One leucine, on a helix of the target, sits at the center of this site: four separate side chains of the binder gather on it. Around it lies a mixed surface of greasy patches, exposed loop backbone and a few charged side chains, and the question throughout is what a binder should place against each part.

The target is precorrin-6A reductase from an alphaproteobacterium, an enzyme of cobalamin (vitamin B12) biosynthesis; the sequence shown may be one domain of it. The binder is a nanobody, a single antibody domain that usually meets its target through three loops, CDR1, CDR2 and CDR3. Both chains are numbered sequentially from the first residue shown, not by an antibody scheme.

Target sequence: MTAKADHILLLAGTSEARQLAGTLAETFPESRLSASFAGAVRDLPDLGVPTRVGGFGGTKGLLAFMRHEGITVIVDATHPFAAQMSRNAAEAAKMLKVPLVRLERPCWHPGEADAWTNVLSMDDAAEALPDGARAFLAIGRKEIERFTHRNDIFGLVRMIEPPKTRLPSAWELILSRPPASADDEVSLFLEKNITHVVTKNSGGSRSYAKIEAARVLKLPVIMIARPELPEAETAPTNSALVDRLRQILARGS

Starting nanobody: QVQLVESGGGLVQAGGSLRLSCAASGFTLSINITHWYRQAPGKEREWVAAILADGSGTHYADSVKGRFTISRDNAKNTVYLQMNSLKPEDTAVYYCNVRVYLDKIYVEIYWGQGTQVTVSA

Structure prediction before any mutation:
Amino acid sequence: MTAKADHILLLAGTSEARQLAGTLAETFPESRLSASFAGAVRDLPDLGVPTRVGGFGGTKGLLAFMRHEGITVIVDATHPFAAQMSRNAAEAAKMLKVPLVRLERPCWHPGEADAWTNVLSMDDAAEALPDGARAFLAIGRKEIERFTHRNDIFGLVRMIEPPKTRLPSAWELILSRPPASADDEVSLFLEKNITHVVTKNSGGSRSYAKIEAARVLKLPVIMIARPELPEAETAPTNSALVDRLRQILARGS
Amino acid sequence: QVQLVESGGGLVQAGGSLRLSCAASGFTLSINITHWYRQAPGKEREWVAAILADGSGTHYADSVKGRFTISRDNAKNTVYLQMNSLKPEDTAVYYCNVRVYLDKIYVEIYWGQGTQVTVSA
Repeated sequence: MTAKADHILLLAGTSEARQLAGTLAETFPESRLSASFAGAVRDLPDLGVPTRVGGFGGTKGLLAFMRHEGITVIVDATHPFAAQMSRNAAEAAKMLKVPLVRLERPCWHPGEADAWTNVLSMDDAAEALPDGARAFLAIGRKEIERFTHRNDIFGLVRMIEPPKTRLPSAWELILSRPPASADDEVSLFLEKNITHVVTKNSGGSRSYAKIEAARVLKLPVIMIARPELPEAETAPTNSALVDRLRQILARGS
Repeated sequence: QVQLVESGGGLVQAGGSLRLSCAASGFTLSINITHWYRQAPGKEREWVAAILADGSGTHYADSVKGRFTISRDNAKNTVYLQMNSLKPEDTAVYYCNVRVYLDKIYVEIYWGQGTQVTVSA
């Protein structure tokens, strides 16, 4: 029993974050660990650690939670596009003077065979599509409504759960996880006569198949850049994050 | 003056073969991806096969794999679809399609007028 054990708050939003929760619990058994998921994820995995779901109510709510629970370090493992949560976390960490480390995997970068147009927002992406495009829309269920005003295009939308907004009747919704194989994506894009791919720059390998398929088929890609985030210490992998956290927790003891 | 012209359709008995051609004028097929689609009466158009630019690869719908072969003759600016072991279910109007990208975003889509394939039982 330690009277001054650290309490790690893990803000989780990716598959890396799910793995990280288990790794942190095993690596730092003397520390308390709380995992927090934002939003209404219906298939919340059993992480084997105390878990909460839902927002905090902005920076103020996050501060109150951190004070009440005695949080001594924040790990921001949210999706790269979860900008508001990352901003709230950075602000709260600064105000409470607790360390924050952000898990931030590298962006995708185009190769010579890629035809990317980088845009800064969902609205810019929707406007970049030419008239009559047949677009594969690899974006989130919350963001899809930014595109639904385009009555002149066909949208092929893939999601795990149905969108909250009604899609245009000409569009097609596929309820499934992304395939691991680029060949499966190539076949889908050919079958649906896709002309453009619209995607967030998520990075990593799990959703890269659509980029490889666009490359093979010479399809234009409208790539939505990650939002700017407040400066924070970052780690590109779970392993690097654990190493850095080890250093942080050693200093505090 | 950009045109795609399909030819080679006709009536054939089940188990027979046909070779379709898609000849292009006004642009070069070898630097573009060429697709074959087909549309049976009362059905939606479905993708059949594609040949990638430079002949780097070919792709087929599951329903035609092993029976159909897509190829290109660059000297004649023509793409072919060799259809073997034809079934009555292959009866459709077959269309050639090419997408020509003007830059990183804008695309022109060209369709031929189609060629009828009829496979009798």

The structures and the outcomes below are all computed: plausible estimates from a predictive model, with no laboratory measurement behind them.

The central leucine is target L190. In the starting model, the binder's W47 and Y37 from the framework and A50 and H59 from CDR2 all meet it, Y37 through a hydrogen bond to its backbone. H59 also reaches target V186, and I33 in CDR1 rests against target L217. CDR3 covers the other side. There R99 bonds to target N193 and to the backbone of I194, Y101 bonds to the backbone of T195 and leans on P220, I105 lies against T117 and P130, and Y106 also meets P130. Each trial below makes one or two substitutions in the running best, which at first is this starting design.

Trial 1 asks about the far end of CDR3, where the binder's I109 lies only lightly against target T195. What does I109→N do, putting a polar side chain in place of a greasy one?

Prediction: deleterious, so the starting design remains the running best. N109 makes no lasting contact with the target. Nearby, R99 loses its packing against target N193 and I105 loses T117, while L52 gains some contact with V216. A likely reason is that a polar side chain gives up the greasy character that suits I109's place in the loop.

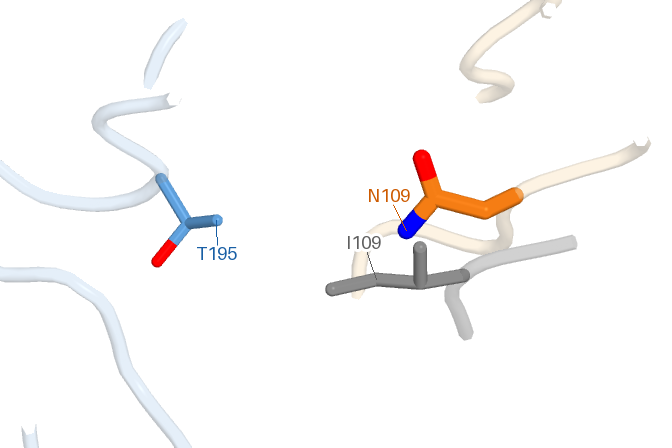
I109→N in close-up, with the old side chain in gray, the new one in orange and target residue T195 in blue. Dashes in these pictures mark polar contacts in a single prediction; the discussion ignores those that don't recur across predictions.

Trial 2 moves to CDR2, where the binder's small A53 just grazes target K218. Does the larger, greasier side chain of A53→I find something to hold?

Prediction: neutral, and the running best is unchanged. I53 settles on nothing in the target, and the contact it replaces was slight to begin with. The position appears to lie at the margin of the interface, where extra greasy surface has no partner.

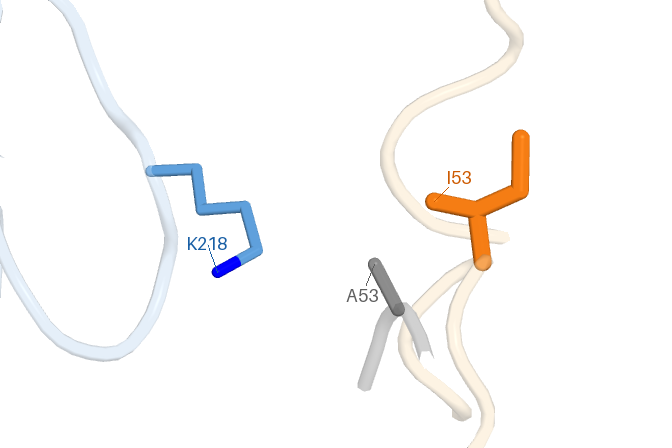
Close-up of the A53→I substitution near target residue K218.

Trial 3 turns to A50, also in CDR2 but directly over target L190. If a small alanine touches this leucine, would a large aromatic ring, A50→W, cover it better?

Prediction: strongly harmful; the substitution is not kept. A50 rests snugly on L190, but with W50 the model no longer settles on a reliable placement of the binder, so there are no new contacts to interpret. The plainest inference is size: tryptophan is far bulkier than alanine, and the space here seems too tight for it.

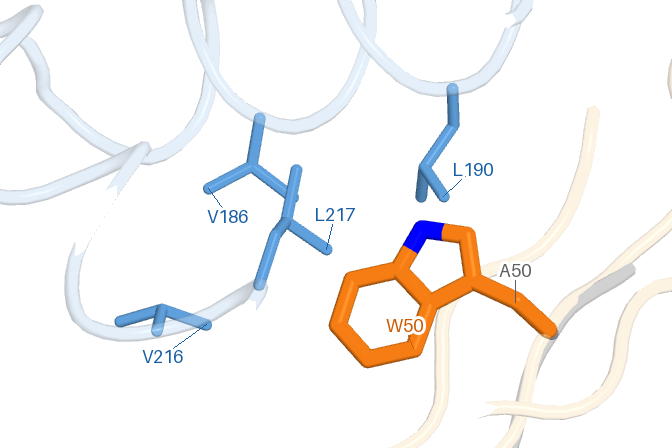
A50→W, the variant laid onto the earlier design's pose, with target residues V186, L190, V216 and L217.

Trial 4 tries the same kind of enlargement in CDR1. The binder's I33 packs against target L217; what follows from I33→W?

Prediction: this variant scores below the running best, which stays as it was. The contacts alone would not suggest it. W33 still covers L217 and its side chain adds a hydrogen bond to that residue's backbone, while L52 gains contact with K218. Perhaps the larger ring strains its surroundings, but the listed contacts do not show where.

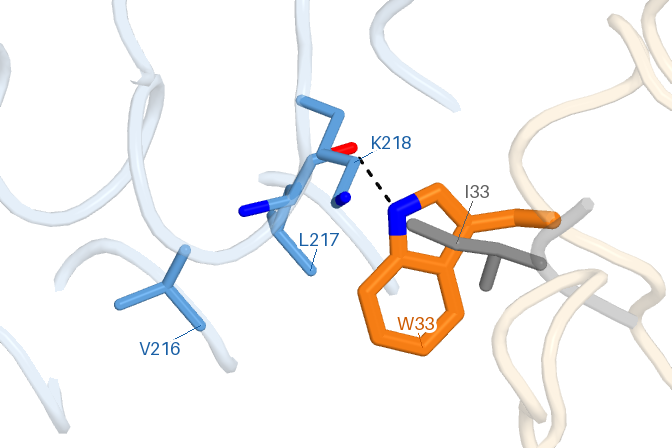
Close-up of I33→W with target residues V216, L217 and K218.

Trial 5 looks at the binder's H59, a CDR2 residue lying across target V186 and L190. Both of those neighbors are greasy, so how does H59→I fare?

Prediction: a large loss, and H59 stays. The contacts with V186 and L190 can no longer be traced, because the model gives no dependable position for the altered binder. Isoleucine is greasy enough for these neighbors, so greasiness alone is evidently not what the position needs; histidine's flat, polar ring may matter.

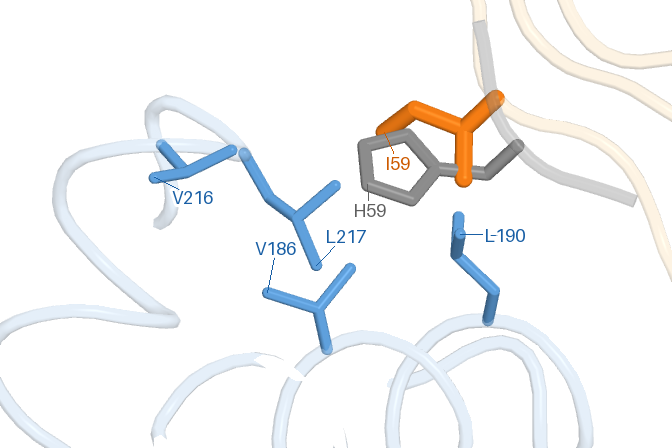
The H59→I substitution, drawn with target residues V186, L190, V216 and L217.

Trial 6 concerns L52, in the middle of CDR2, which makes only light contact with target V216 and L217. Does the aromatic ring of L52→F strengthen that touch?

Prediction: deleterious by a wide margin, so the running best still has L52. Again the binder loses any well-defined placement. Since phenylalanine is also greasy, the likelier problem is its larger, more rigid ring in a spot that leucine fills without pressing hard.

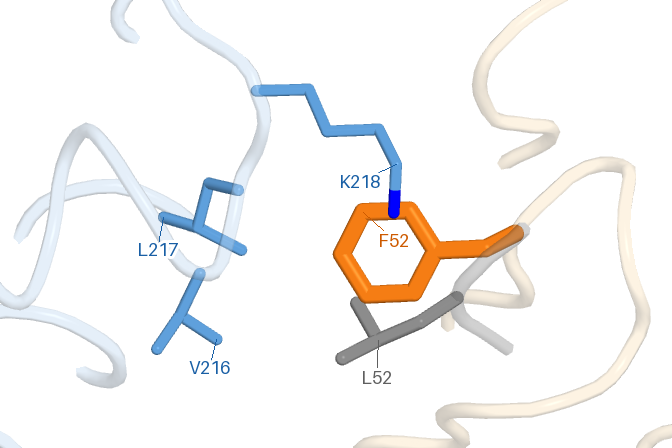
L52→F in close-up beside target residues V216, L217 and K218.

Trial 7 changes two CDR2 residues together: A50→I, a moderate enlargement over target L190, and L52→E, which brings a negative charge toward V216 and L217. What does the pair do?

Prediction: far below the running best, and neither substitution is carried forward. The modelled binding position is lost here too. Added bulk at 50 and a charge facing greasy residues at 52 are both plausible causes, but the two came together, so neither can be singled out.

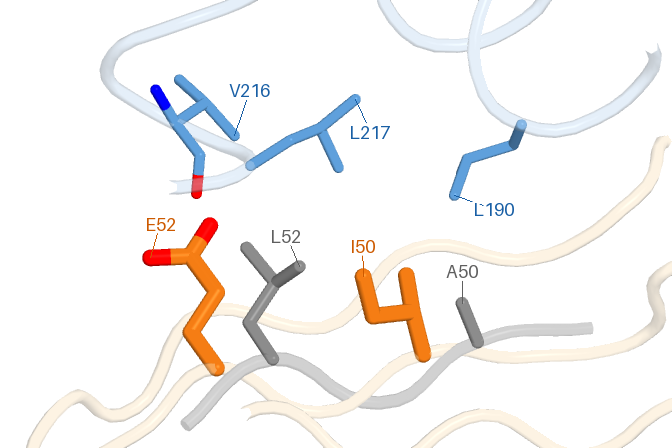
The paired substitutions A50→I and L52→E, with target residues L190, V216 and L217.

Trial 8 returns to CDR3 and to R99, whose side chain hydrogen-bonds to target N193 and to the backbone of I194. What happens when R99→L removes both bonds and the positive charge?

Prediction: beneficial, and the design with L99 becomes the running best. L99 touches N193, I194, T195 and L219 only lightly. Elsewhere, N32 now bonds to the backbone of L217, V107 packs against T195, and I105 exchanges P130 for A128. One inference is that burying arginine's charge costs more than its hydrogen bonds repay, whereas leucine has no charge to bury.

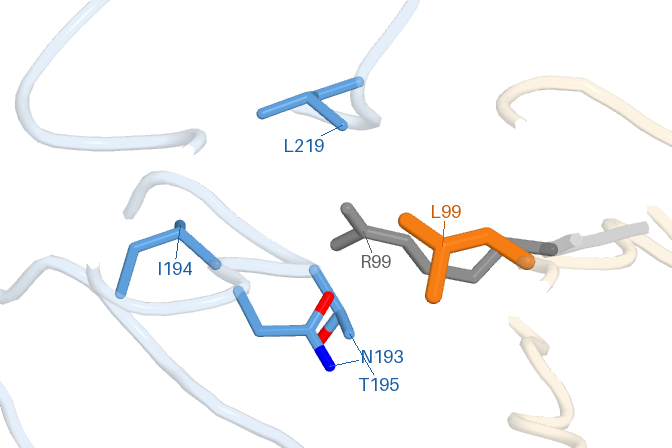
R99→L in close-up with target residues N193, I194, T195 and L219.

Trial 9 builds on that design at V107, a CDR3 residue set against target T195 and H196. Can V107→F use its broader ring to cover more of the surface?

Prediction: neutral, so V107 stays for now. F107 does spread further, keeping T195 and H196 and adding P130, G132 and A133. I33 also gains L190, N97 gains a bond to N193, and I105 regains P130. Against this, I105 loses A128 and I109 loses R134. The gains and losses may roughly cancel.

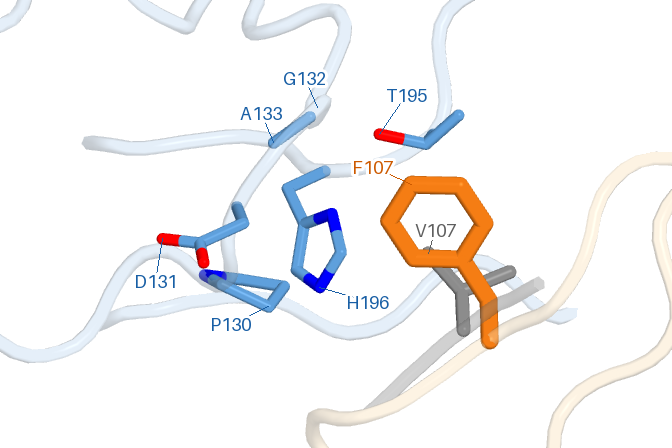
The V107→F substitution among target residues P130, D131, G132, A133, T195 and H196.

Trial 10 makes two neighboring substitutions in CDR3. I105→L reshapes a greasy side chain lying against target T117, A128 and I222, and Y106→N replaces an aromatic ring on P130 with a small polar group. Where does the pair land?

Prediction: helpful, and the design with L105 and N106 becomes the running best. L105 keeps T117 and I222, along with the hydrogen bond from its own backbone to H196, but gives up A128. N106 hardly meets P130. Meanwhile the side chain of K104 gains a bond to the backbone of W116. The pair cannot be split into separate credits; what can be said is that the tyrosine's packing on P130 seems dispensable in this combination.

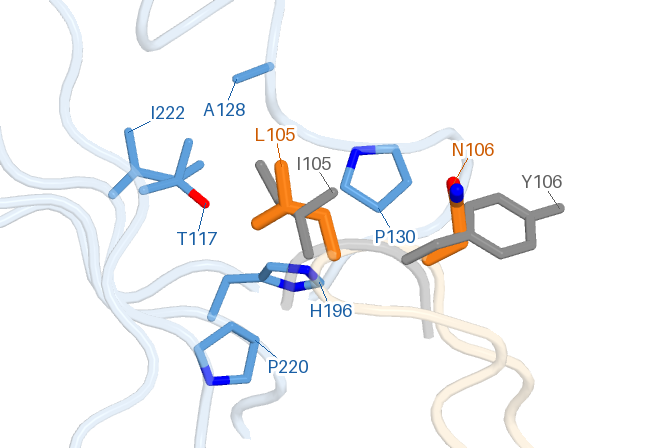
I105→L and Y106→N in close-up with target residues T117, A128, P130, H196, P220 and I222.

Trial 11 combines S56→I in CDR2, where the serine lies near target K218, with L105→R in CDR3, which sets a positive charge against T117 and I222. Does the running best tolerate both?

Prediction: a loss, and both are dropped. I56 finds no stable partner. R105 keeps only faint contact with T117, A128, P130 and H196, and its backbone bond to H196 disappears. The salt bridge between the binder's D54 and target K218 goes as well, as do K104's bond to W116 and V107's contact with H196. A charged side chain looks poorly suited to the greasy patch under L105, although S56→I may share the blame.

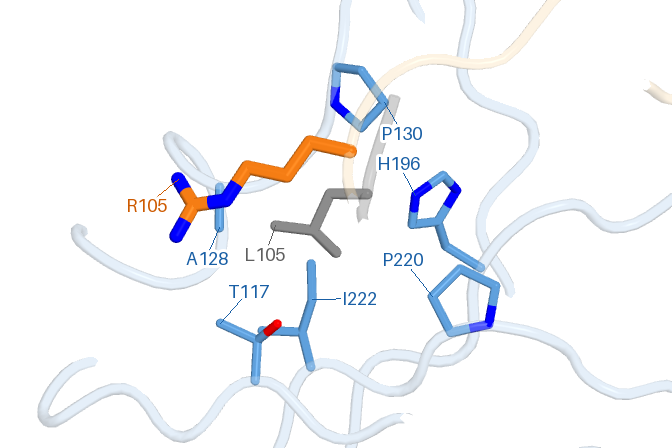
Close-up of L105→R with target residues T117, A128, P130, H196, P220 and I222.

Trial 12 pairs N32→Y in CDR1, where N32 bonds to the backbone of target L217, with I109→Q in CDR3, where I109 packs against R134 and T195. Is either region more accepting now?

Prediction: deleterious, leaving the running best in place. Y32 makes no lasting contact, and Q109 only brushes R134 and N193. Y37 loses its bond to the backbone of L190 and H59 loses V186, while L52 picks up L190. Losing the bond at 32 and the greasy packing at 109 could each contribute, and the trial does not separate them.

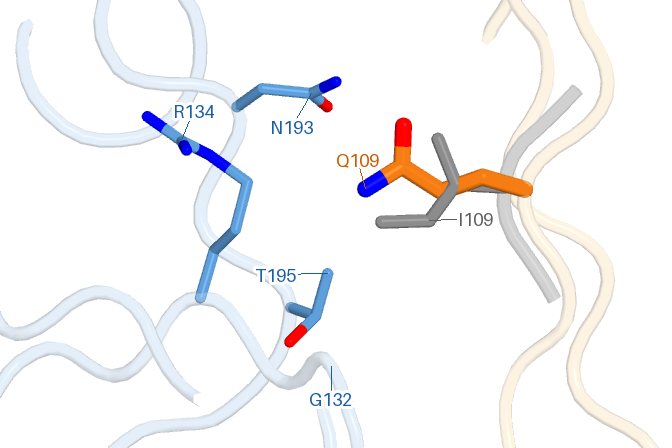
I109→Q in close-up near target residues G132, R134, N193 and T195.

Trial 13 revisits two CDR3 positions together. L99→E puts a negative charge where leucine meets target T195, and V107→I slightly enlarges the side chain on T195 and H196. What is the effect?

Prediction: strongly deleterious; L99 and V107 remain. The model cannot place this variant with any assurance, so its contacts cannot be compared. The new charge at 99 is the more drastic chemical change and a reasonable suspect, but no trial here tests it without V107→I.

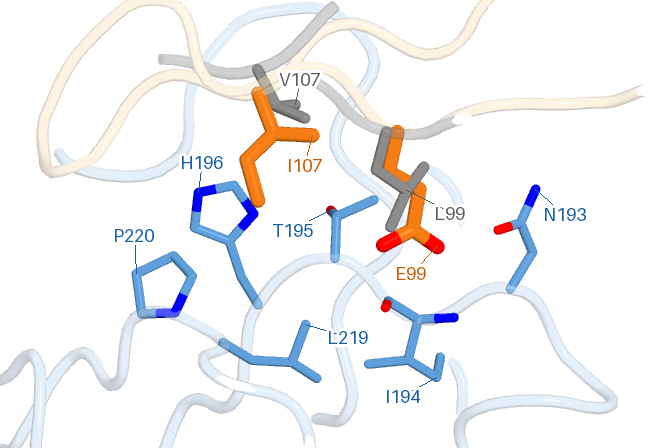
L99→E and V107→I shown with target residues N193, I194, T195, H196, L219 and P220.

Trial 14 reaches H35 in CDR1, which both packs against target L190 and hydrogen-bonds to N193. Can H35→D, shorter and negatively charged, take over?

Prediction: a large loss, so H35 is kept. With D35 the binder's placement becomes unreliable, and neither contact can be confirmed. Aspartate lacks the ring that covers L190 and brings a charge toward a greasy neighbor, which probably makes it a poor substitute.

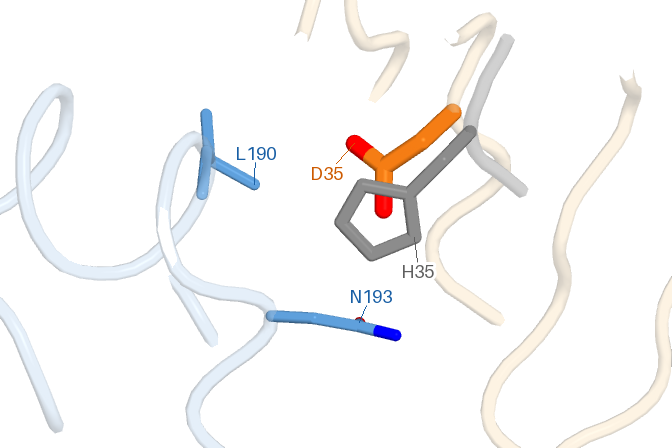
The H35→D substitution beside target residues L190 and N193.

Trial 15 tests K104, the CDR3 lysine whose side chain bonds to the backbone of target W116. How much is lost when K104→G takes that side chain away?

Prediction: neutral, and the running best keeps K104. G104 touches nothing steadily, so the bond to W116 is gone. The neighboring L105, however, now packs against A128, H196 and P220 as well, and this may make up the difference.

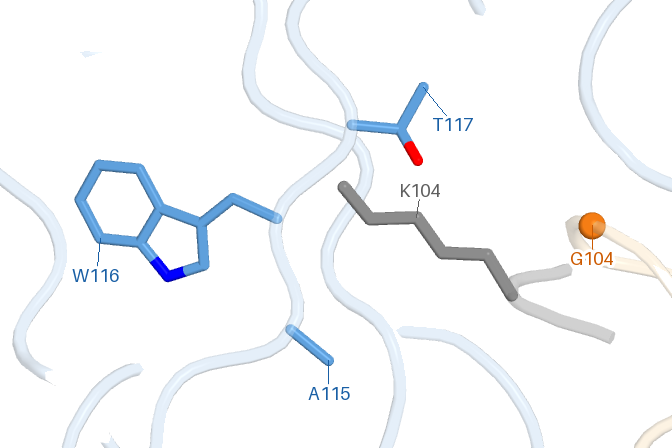
K104→G in close-up with target residues A115, W116 and T117.

Trial 16 examines N32 by itself. Its side chain bonds to the backbone of target L217, and the positively charged K218 is next door. Does N32→E profit from that charge?

Prediction: harmful, so N32 remains. E32 gives up the bond to L217 and comes only loosely near K218. Opposite charges attract in principle, but so faint an approach probably does not repay the lost hydrogen bond.

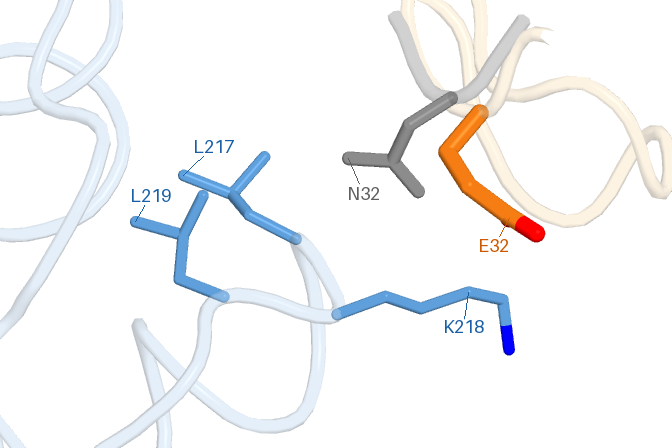
Close-up of N32→E with target residues L217, K218 and L219.

Trial 17 repeats an earlier substitution, V107→F, on a running best that now carries L105 and N106. Does the changed setting alter the verdict?

Prediction: beneficial this time, and the design with F107 becomes the running best. As before, F107 covers P130, G132 and A133 in addition to T195 and H196, while I109 loses R134 and T195. The broad ring suits this mixed loop surface, but F107 makes the same contacts in both trials, so they do not explain why it helps only now. The benefit evidently depends on the neighboring residues.

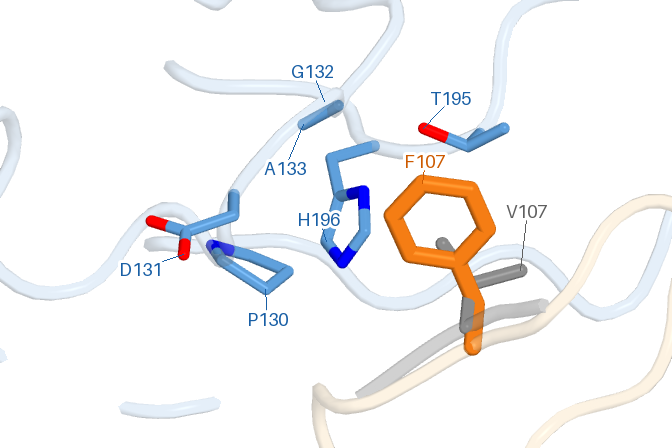
V107→F in the later design, with target residues P130, D131, G132, A133, T195 and H196.

That design is the overall best. It carries R99→L, I105→L, Y106→N and V107→F, and it is predicted to be a large improvement on the starting nanobody, with a confidently modelled interface.

Final nanobody: QVQLVESGGGLVQAGGSLRLSCAASGFTLSINITHWYRQAPGKEREWVAAILADGSGTHYADSVKGRFTISRDNAKNTVYLQMNSLKPEDTAVYYCNVLVYLDKLNFEIYWGQGTQVTVSA

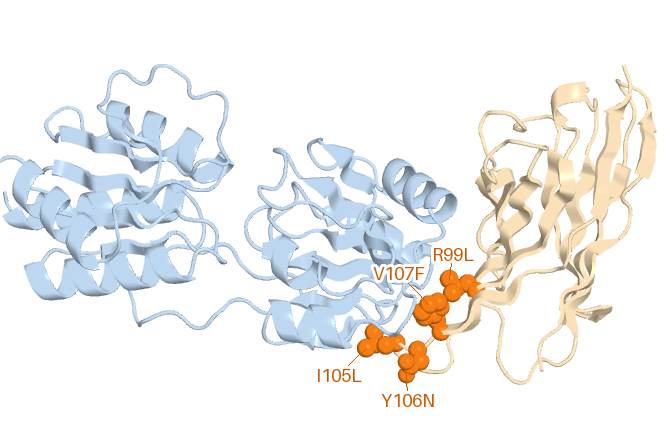
The whole final complex, with the target in pale blue, the binder in pale orange and the side chains that differ from the start as orange spheres.

What does this target want from a binder? Around target L190, the predictions favor a close, carefully sized fit. A50 should stay small, since tryptophan there is strongly harmful and isoleucine fails in a pair. L52 should stay leucine, as phenylalanine is strongly harmful and glutamate fails in that same pair. H59 and H35 are best left as histidines: isoleucine at 59 and aspartate at 35 each bring a large predicted loss. W47 also covers L190 in the final model, but no trial tests it.

Near target L217 and K218, the predictions favor a modest greasy residue at 33 and a side chain at 32 that can bond to L217's backbone, as asparagine does. Tryptophan at 33 and glutamate at 32 both score below. D54 forms a salt bridge with K218 that seems worth keeping, though it is never altered directly. Position 53 gains nothing from a larger greasy side chain.

Along the T117, T195 and H196 side, CDR3 does best with uncharged, mostly greasy residues. Leucine is favored over arginine at 99, and glutamate there fails alongside a second change. Leucine works at 105, where arginine fails in a pair, but its advantage over isoleucine is never separated from Y106→N. Phenylalanine at 107 covers the P130 to A133 loop well, with a benefit that depends on its neighbors. I109 is best kept greasy: asparagine is harmful there, and glutamine fails in a pair, even though I109 is not among the main contacts of the final model. The K104 bond to W116 appears optional.

The broader lesson is that more contact does not always mean a better prediction. W33 gains a hydrogen bond and still scores below, while L99 gives up several and scores above. For this site, the predictions favor fit and suitable polarity over sheer size or extra charge.